Interviewer: A phenylalanine on one of its helices marks this site on an Asp23/Gls24 family envelope stress response protein from Peptostreptococcaceae.

The target, possibly one domain of the protein, is: MENNNCGQIKISNEVVSTIAWIAALEVEGVESSQSIADKLLKNNGVKIQLEEEVVTVDIMVVVKFGFAIPDVAFKVQENVKNAVETMTGLDVSQVNIHVQGVSFKKDKEEAKKN

The starting 68-residue minibinder is: SAAEKIPRRLREAMIEALKYEIKKIEDPDEKADVRIQVEDDNGTKLGIILEGFDKGIKEETLKIILAN

Predicted structure:
Amino acid sequence: MENNNCGQIKISNEVVSTIAWIAALEVEGVESSQSIADKLLKNNGVKIQLEEEVVTVDIMVVVKFGFAIPDVAFKVQENVKNAVETMTGLDVSQVNIHVQGVSFKKDKEEAKKN
Amino acid sequence: SAAEKIPRRLREAMIEALKYEIKKIEDPDEKADVRIQVEDDNGTKLGIILEGFDKGIKEETLKIILAN
Repeated sequence: MENNNCGQIKISNEVVSTIAWIAALEVEGVESSQSIADKLLKNNGVKIQLEEEVVTVDIMVVVKFGFAIPDVAFKVQENVKNAVETMTGLDVSQVNIHVQGVSFKKDKEEAKKN
Repeated sequence: SAAEKIPRRLREAMIEALKYEIKKIEDPDEKADVRIQVEDDNGTKLGIILEGFDKGIKEETLKIILAN
């Protein structure tokens, strides 16, 4: 079943990776400061394998201190899958979350209250 | 946070797999990737890879991973 109507659109790995990256950074507990996000992107922070409209996504993240890695990873997988499938019609079969570390810096918006 | 809850069985499977893989590390000075994979109810695979974590103190590493 095709989700695209008129005009066949070739979906590039770059488009899928951009969608996936934005979705990952939206997840609570994923470190989204610009300096960390830029560093990860320069080091191949998102890798897409696209075969016959089936997608495997590999994403590098840093997790904020105080968030459990299994919970964050599941939410990243869920949000990435939803965003990619909704925007592209592709099937996401696997999401791999590469946790590079845990951040201990307080985010101004995420600072804990005492 | 108003994030969706992870299914309890899946969360427990991930935690147990992470504990198992961390306990297998015999050299406390060695840095190695810890890799697990689980499958959600829709058949979608979720991989978790911990890269470059210091494994010299396994109990403290588990506390960080589990937010304890």

How do they meet?

Designer: The binder's first helix covers that residue, target Phe74. Its second strand pairs with the target's strand from Ser93 to Val99, and its second helix lies near target Ile69. Every structure and outcome here is a computed prediction, not a laboratory measurement.

Interviewer: What does Leu66Met do in the binder's second helix?

Designer: Predicted affinity is essentially unchanged, so the starting design remains the current lead. Leucine only grazes target Ala68, and methionine finds no lasting partner, suggesting a peripheral position.

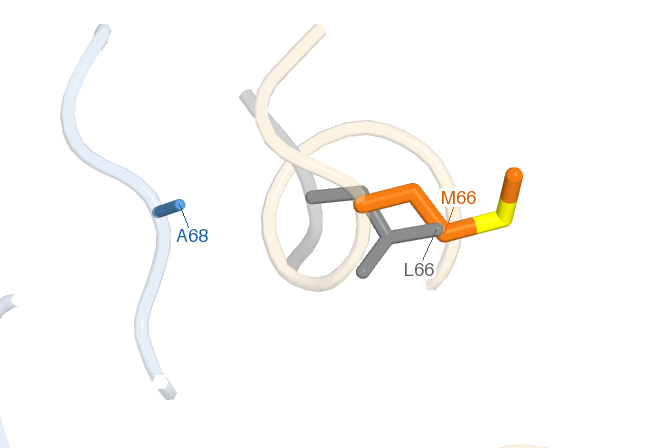
Leu66Met near target Ala68, with the old side chain gray, the new one orange and target residues blue. In every panel, a dashed line is a polar contact in that particular model; the text follows the consensus of the predictions, so the two can differ.

Interviewer: And Gly43Gln, in the second strand?

Designer: It is expected to hurt badly. Glycine just brushes target Ser93, and with glutamine no reliable binding arrangement emerges. The position may need glycine's small size or backbone freedom.

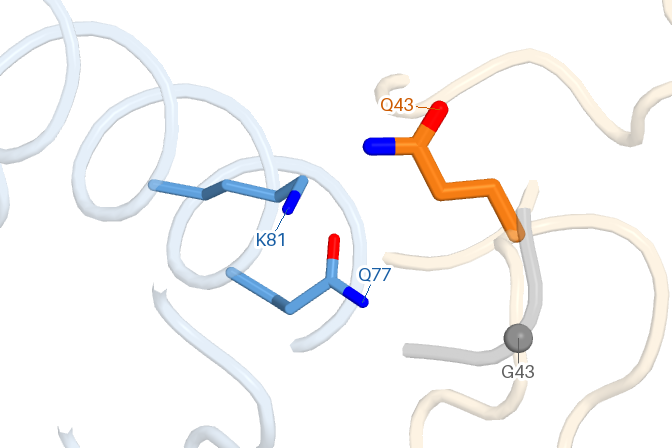
Gly43Gln laid onto the earlier design's pose, near target Gln77 and Lys81.

Interviewer: How about Pro7Ala, in the first helix?

Designer: This candidate is predicted to bind more weakly. Both residues touch target Phe74, but alanine probably covers less of the ring. Farther away, binder Ile65 loses its backbone hydrogen bond to target Ile69.

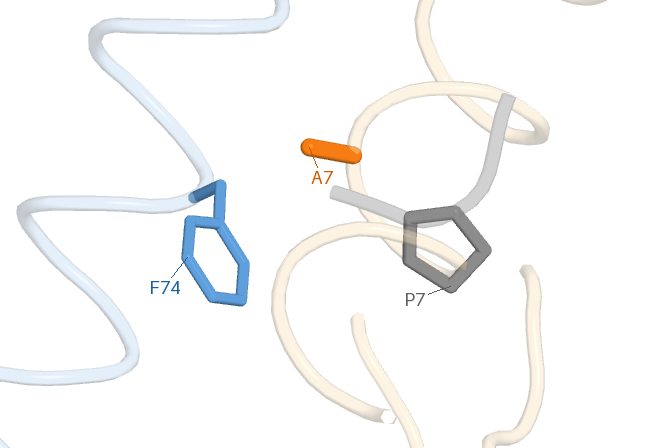
Pro7Ala beside target Phe74, with the old binder laid onto the new pose.

Interviewer: What about Ile6Thr in the first helix with Ile57Met in the second?

Designer: The modelled interface improves, making this the current lead. Threonine keeps isoleucine's contact with target Phe74 and adds a hydrogen bond to target Asp71, while neither residue at 57 steadily engages the target. The new bond could explain the gain, but neither mutation is tested alone.

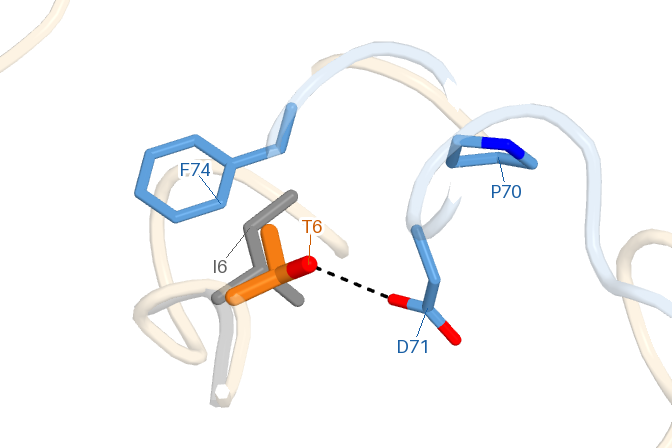
Ile6Thr with target Pro70, Asp71 and Phe74.

Interviewer: Suppose Ile15Pro in the first helix accompanies Gly47Val in the second strand?

Designer: Predicted affinity falls sharply. Valine keeps glycine's backbone bonds to target Val95 and Ile97 and adds contact with Gln94 and Asn96. However, position 15 loses its faint touch on target Pro70, the binder shifts, and its Arg11 loses a salt bridge to target Asp71. Proline may distort the helix, or valine may crowd the strand.

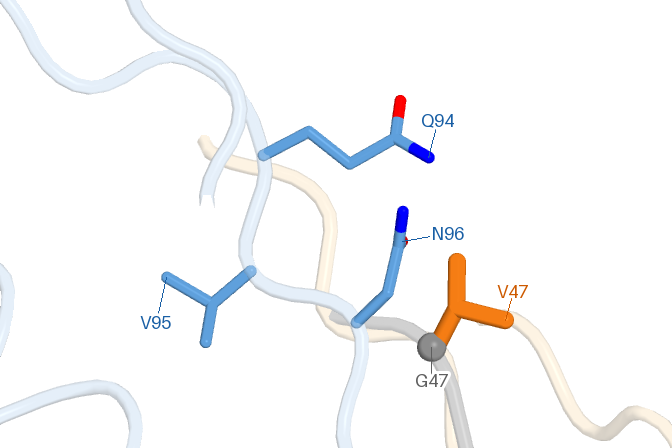
Gly47Val beside target Gln94, Val95 and Asn96.

Interviewer: And Glu4Phe, early in the first helix, with Gly47Arg?

Designer: The modelled interface deteriorates severely, leaving no trustworthy pose. Glu4 only skims target Lys75 in the lead, whereas Gly47 sits within the strand pairing. Both replacements of that glycine accompany large losses, hinting at limited room, although neither is isolated.

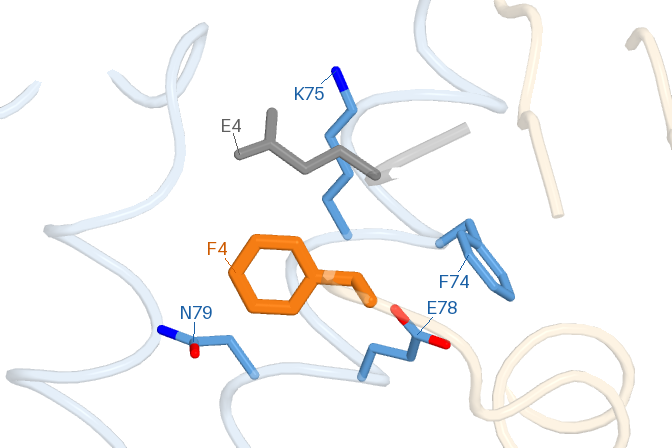
Glu4Phe laid onto the earlier design's pose, near target Phe74, Lys75, Glu78 and Asn79.

Interviewer: What happens with Thr61Ile, in the second helix?

Designer: It is predicted to bind more tightly and becomes the current lead. Threonine has no persistent partner, but isoleucine nestles against target Ile69 and Val102. A nonpolar side chain plausibly suits that greasy patch better than a hydroxyl group.

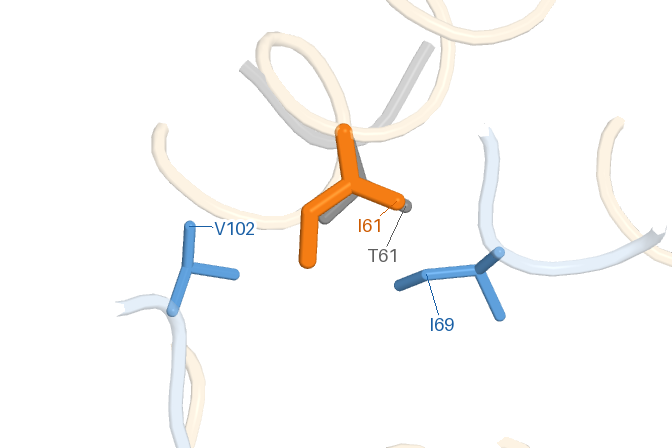
Thr61Ile with target Ile69 and Val102.

Interviewer: How does Leu10Gln fare in the first helix?

Designer: Predicted affinity drops steeply. Leucine rests against target Phe74, while glutamine hardly reaches it. A polar amide is probably a poor cover for this aromatic ring.

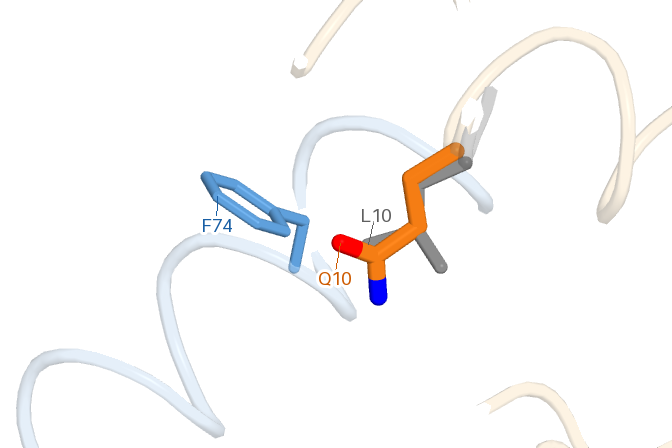
Leu10Gln beside target Phe74.

Interviewer: What of the strand neighbors Ile48Val and Ile49Thr?

Designer: Together they are expected to hurt. The shorter valine loosens isoleucine's contact with target Ile69 and Ala73. Threonine preserves the backbone bonds to target Ile97 and Val99 and the contact with His98. Looser packing at 48 is the visible change, but either mutation could contribute.

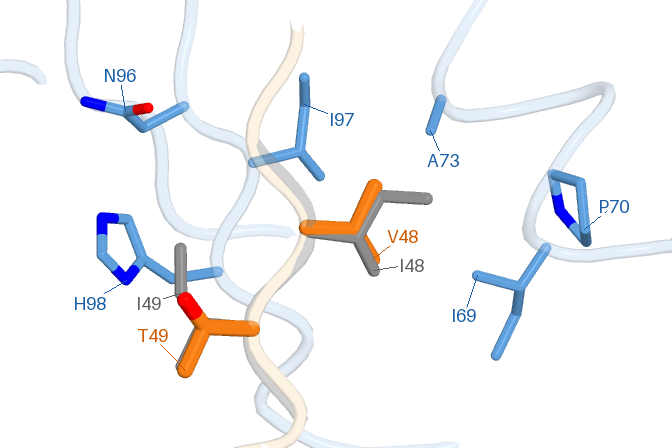
Ile48Val and Ile49Thr with target Ile69, Ala73, Ile97 and His98.

Interviewer: And Phe53Tyr, in the loop after that strand?

Designer: Binding is predicted to weaken. Phenylalanine lies along target Val99 through Val102, and tyrosine gives up that contact. Its added hydroxyl may fit poorly against this largely nonpolar surface.

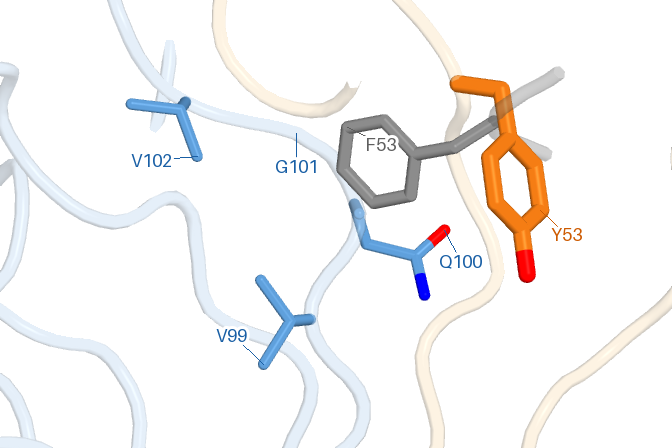
Phe53Tyr near target Val99, Gln100, Gly101 and Val102.

Interviewer: What follows from Arg11Ala, in the first helix?

Designer: The modelled interface deteriorates. Arginine forms a salt bridge with target Asp71, and alanine has neither the reach nor the positive charge to replace it.

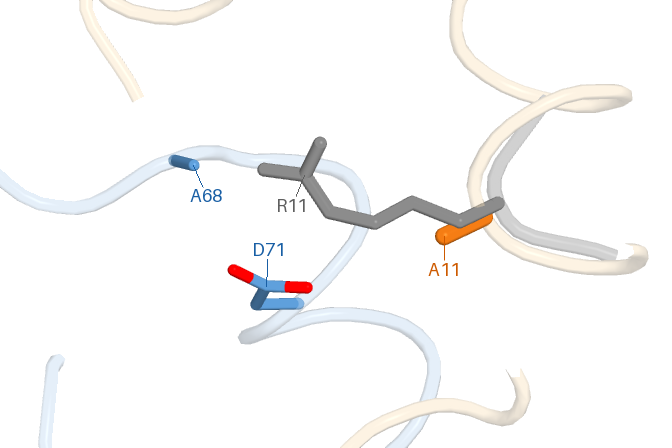
Arg11Ala near target Ala68 and Asp71.

Interviewer: And Leu18Ala, farther along that helix?

Designer: Predicted affinity falls a long way. Leucine merely brushes target Pro70, so losing that touch hardly explains it. Binder Glu51 also loses its backbone bond to target Val99, suggesting that leucine may brace the binder's own fold.

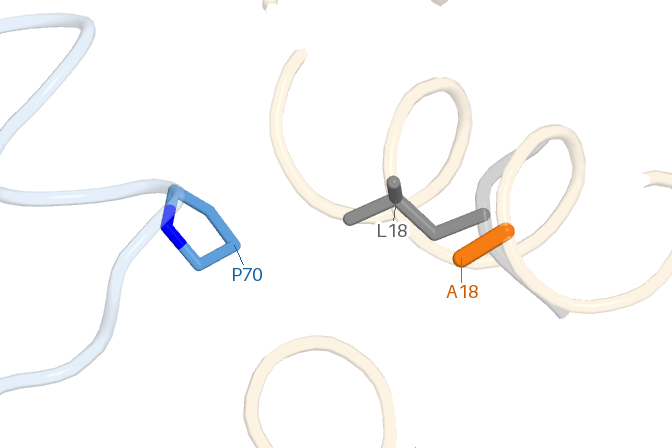
Leu18Ala near target Pro70.

Interviewer: What if Arg11His comes with Ile49Leu?

Designer: This candidate is predicted to bind far more weakly. The binder shifts, histidine fails to keep the salt bridge to target Asp71, and position 49 loses its strand pairing. Binder Thr6 and Pro7 also leave target Phe74. Blame cannot be divided between the mutations.

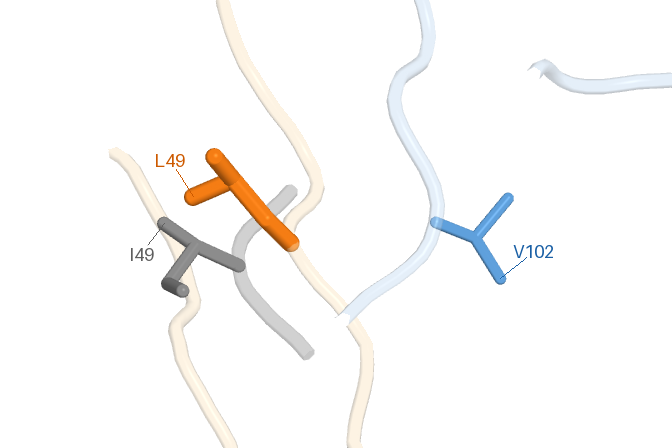
Ile49Leu with target Val102, the old binder laid onto the new pose.

Interviewer: How about Glu30Lys, in a loop, with Ile49Thr?

Designer: The pair is expected to hurt. Neither residue at 30 holds onto the target, and threonine again keeps isoleucine's contacts, though binder Phe53 slips from target Val99 and Gln100. Both Thr49 candidates lose ground, so isoleucine may be preferred, but this remains an inference.

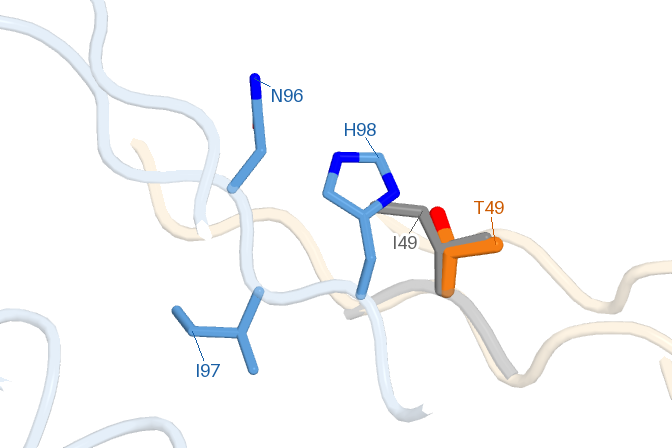
Ile49Thr beside target Asn96, Ile97 and His98.

Interviewer: What does Pro7Leu do in the first helix?

Designer: Predicted affinity rises, and this becomes the current lead. Leucine keeps proline's contact with target Phe74 and extends to Asp71. Binder Ala3 also meets Phe74, although Thr6 loses its hydrogen bond. Given the alanine result, this position seems to reward nonpolar bulk.

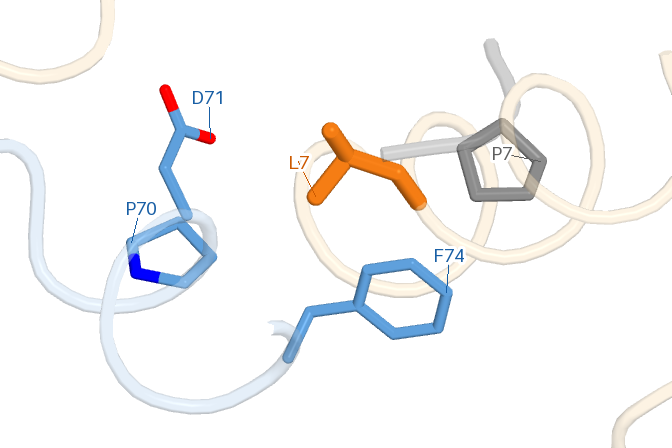
Pro7Leu with target Pro70, Asp71 and Phe74.

Interviewer: And Met14Tyr in that helix, with Lys45Leu in the second strand?

Designer: The modelled interface deteriorates markedly. Tyrosine keeps methionine's contact with target Pro70 and adds Ile69. Leucine retains lysine's backbone bonds to target Ser93 and Val95 and its contact with Gln94. Binder Phe53 leaves target Val102, but the contacts do not explain so large a loss.

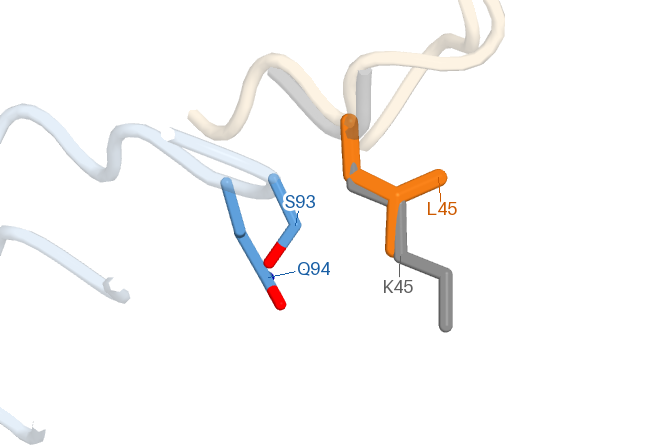
Lys45Leu beside target Ser93 and Gln94.

Interviewer: What about Lys45Glu with its neighbor Leu46Ile?

Designer: Predicted affinity holds about level, and the current lead stays. Glutamate preserves the backbone pairing, while isoleucine keeps leucine's contact with target Gln77 but loses Phe74. Positive charge at 45 seems dispensable, at least in this combination.

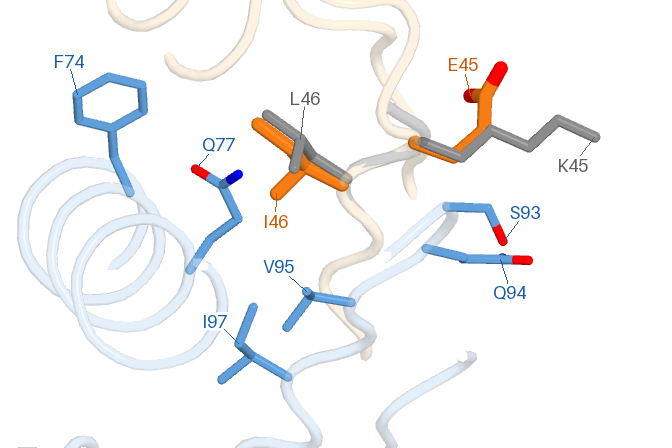
Lys45Glu and Leu46Ile with target Phe74, Gln77, Ser93, Gln94 and Val95.

Interviewer: And Leu50Val, along the same strand?

Designer: It is expected to hurt greatly. Leucine spans target Ile69 and Val99, but valine reaches only Val99. Binder Glu51 also loses its hydrogen bonds to target His98, Val99 and Gln100, so leucine's length may keep this end of the strand seated.

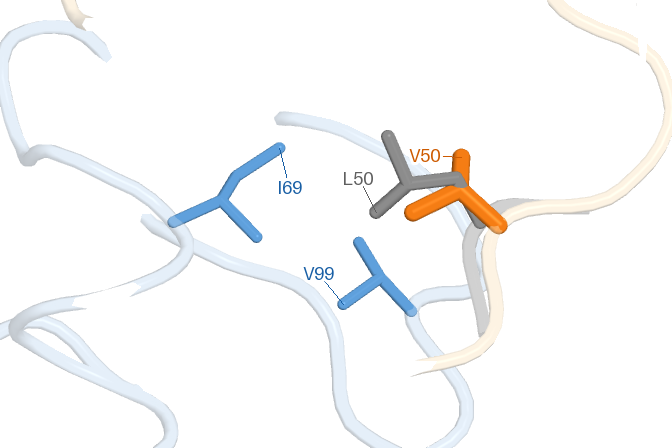
Leu50Val with target Ile69 and Val99.

Interviewer: Which design comes out best overall?

Designer: The one carrying Ile6Thr, Pro7Leu, Ile57Met and Thr61Ile. It is predicted to bind far more tightly than the start, with a confidently modelled interface.

Its sequence is: SAAEKTLRRLREAMIEALKYEIKKIEDPDEKADVRIQVEDDNGTKLGIILEGFDKGMKEEILKIILAN

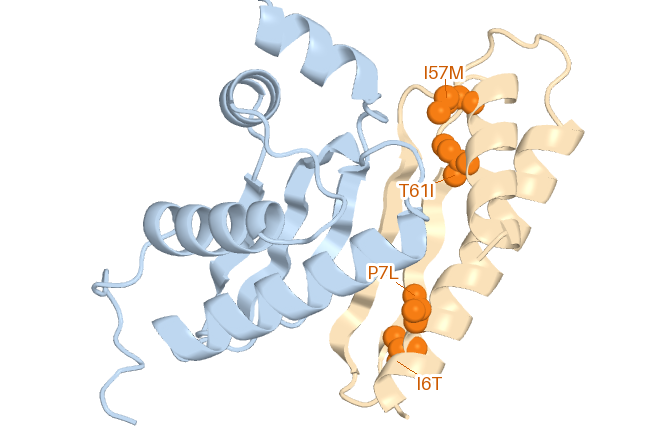
The final complex, with the target pale blue, the binder pale orange and side chains that differ from the start as orange spheres.

Interviewer: So what does this target want from a binder?

Designer: The predictions favor nonpolar cover for target Phe74 from binder Leu7 and Leu10, and a long, positive side chain, Arg11, for target Asp71. They favor a paired strand from binder positions 45 to 51, with Leu50, Phe53 and Ile61 against the patch of target Ile69, Val99 and Val102. Binder Gly43 and Leu18 appear worth keeping despite scant contact, as do Gly47, Ile48 and Ile49, on less direct evidence. The changes to avoid are shortening binder residues 7, 11, 18 or 50, adding polarity at 10 or 53, and crowding the strand's glycine positions.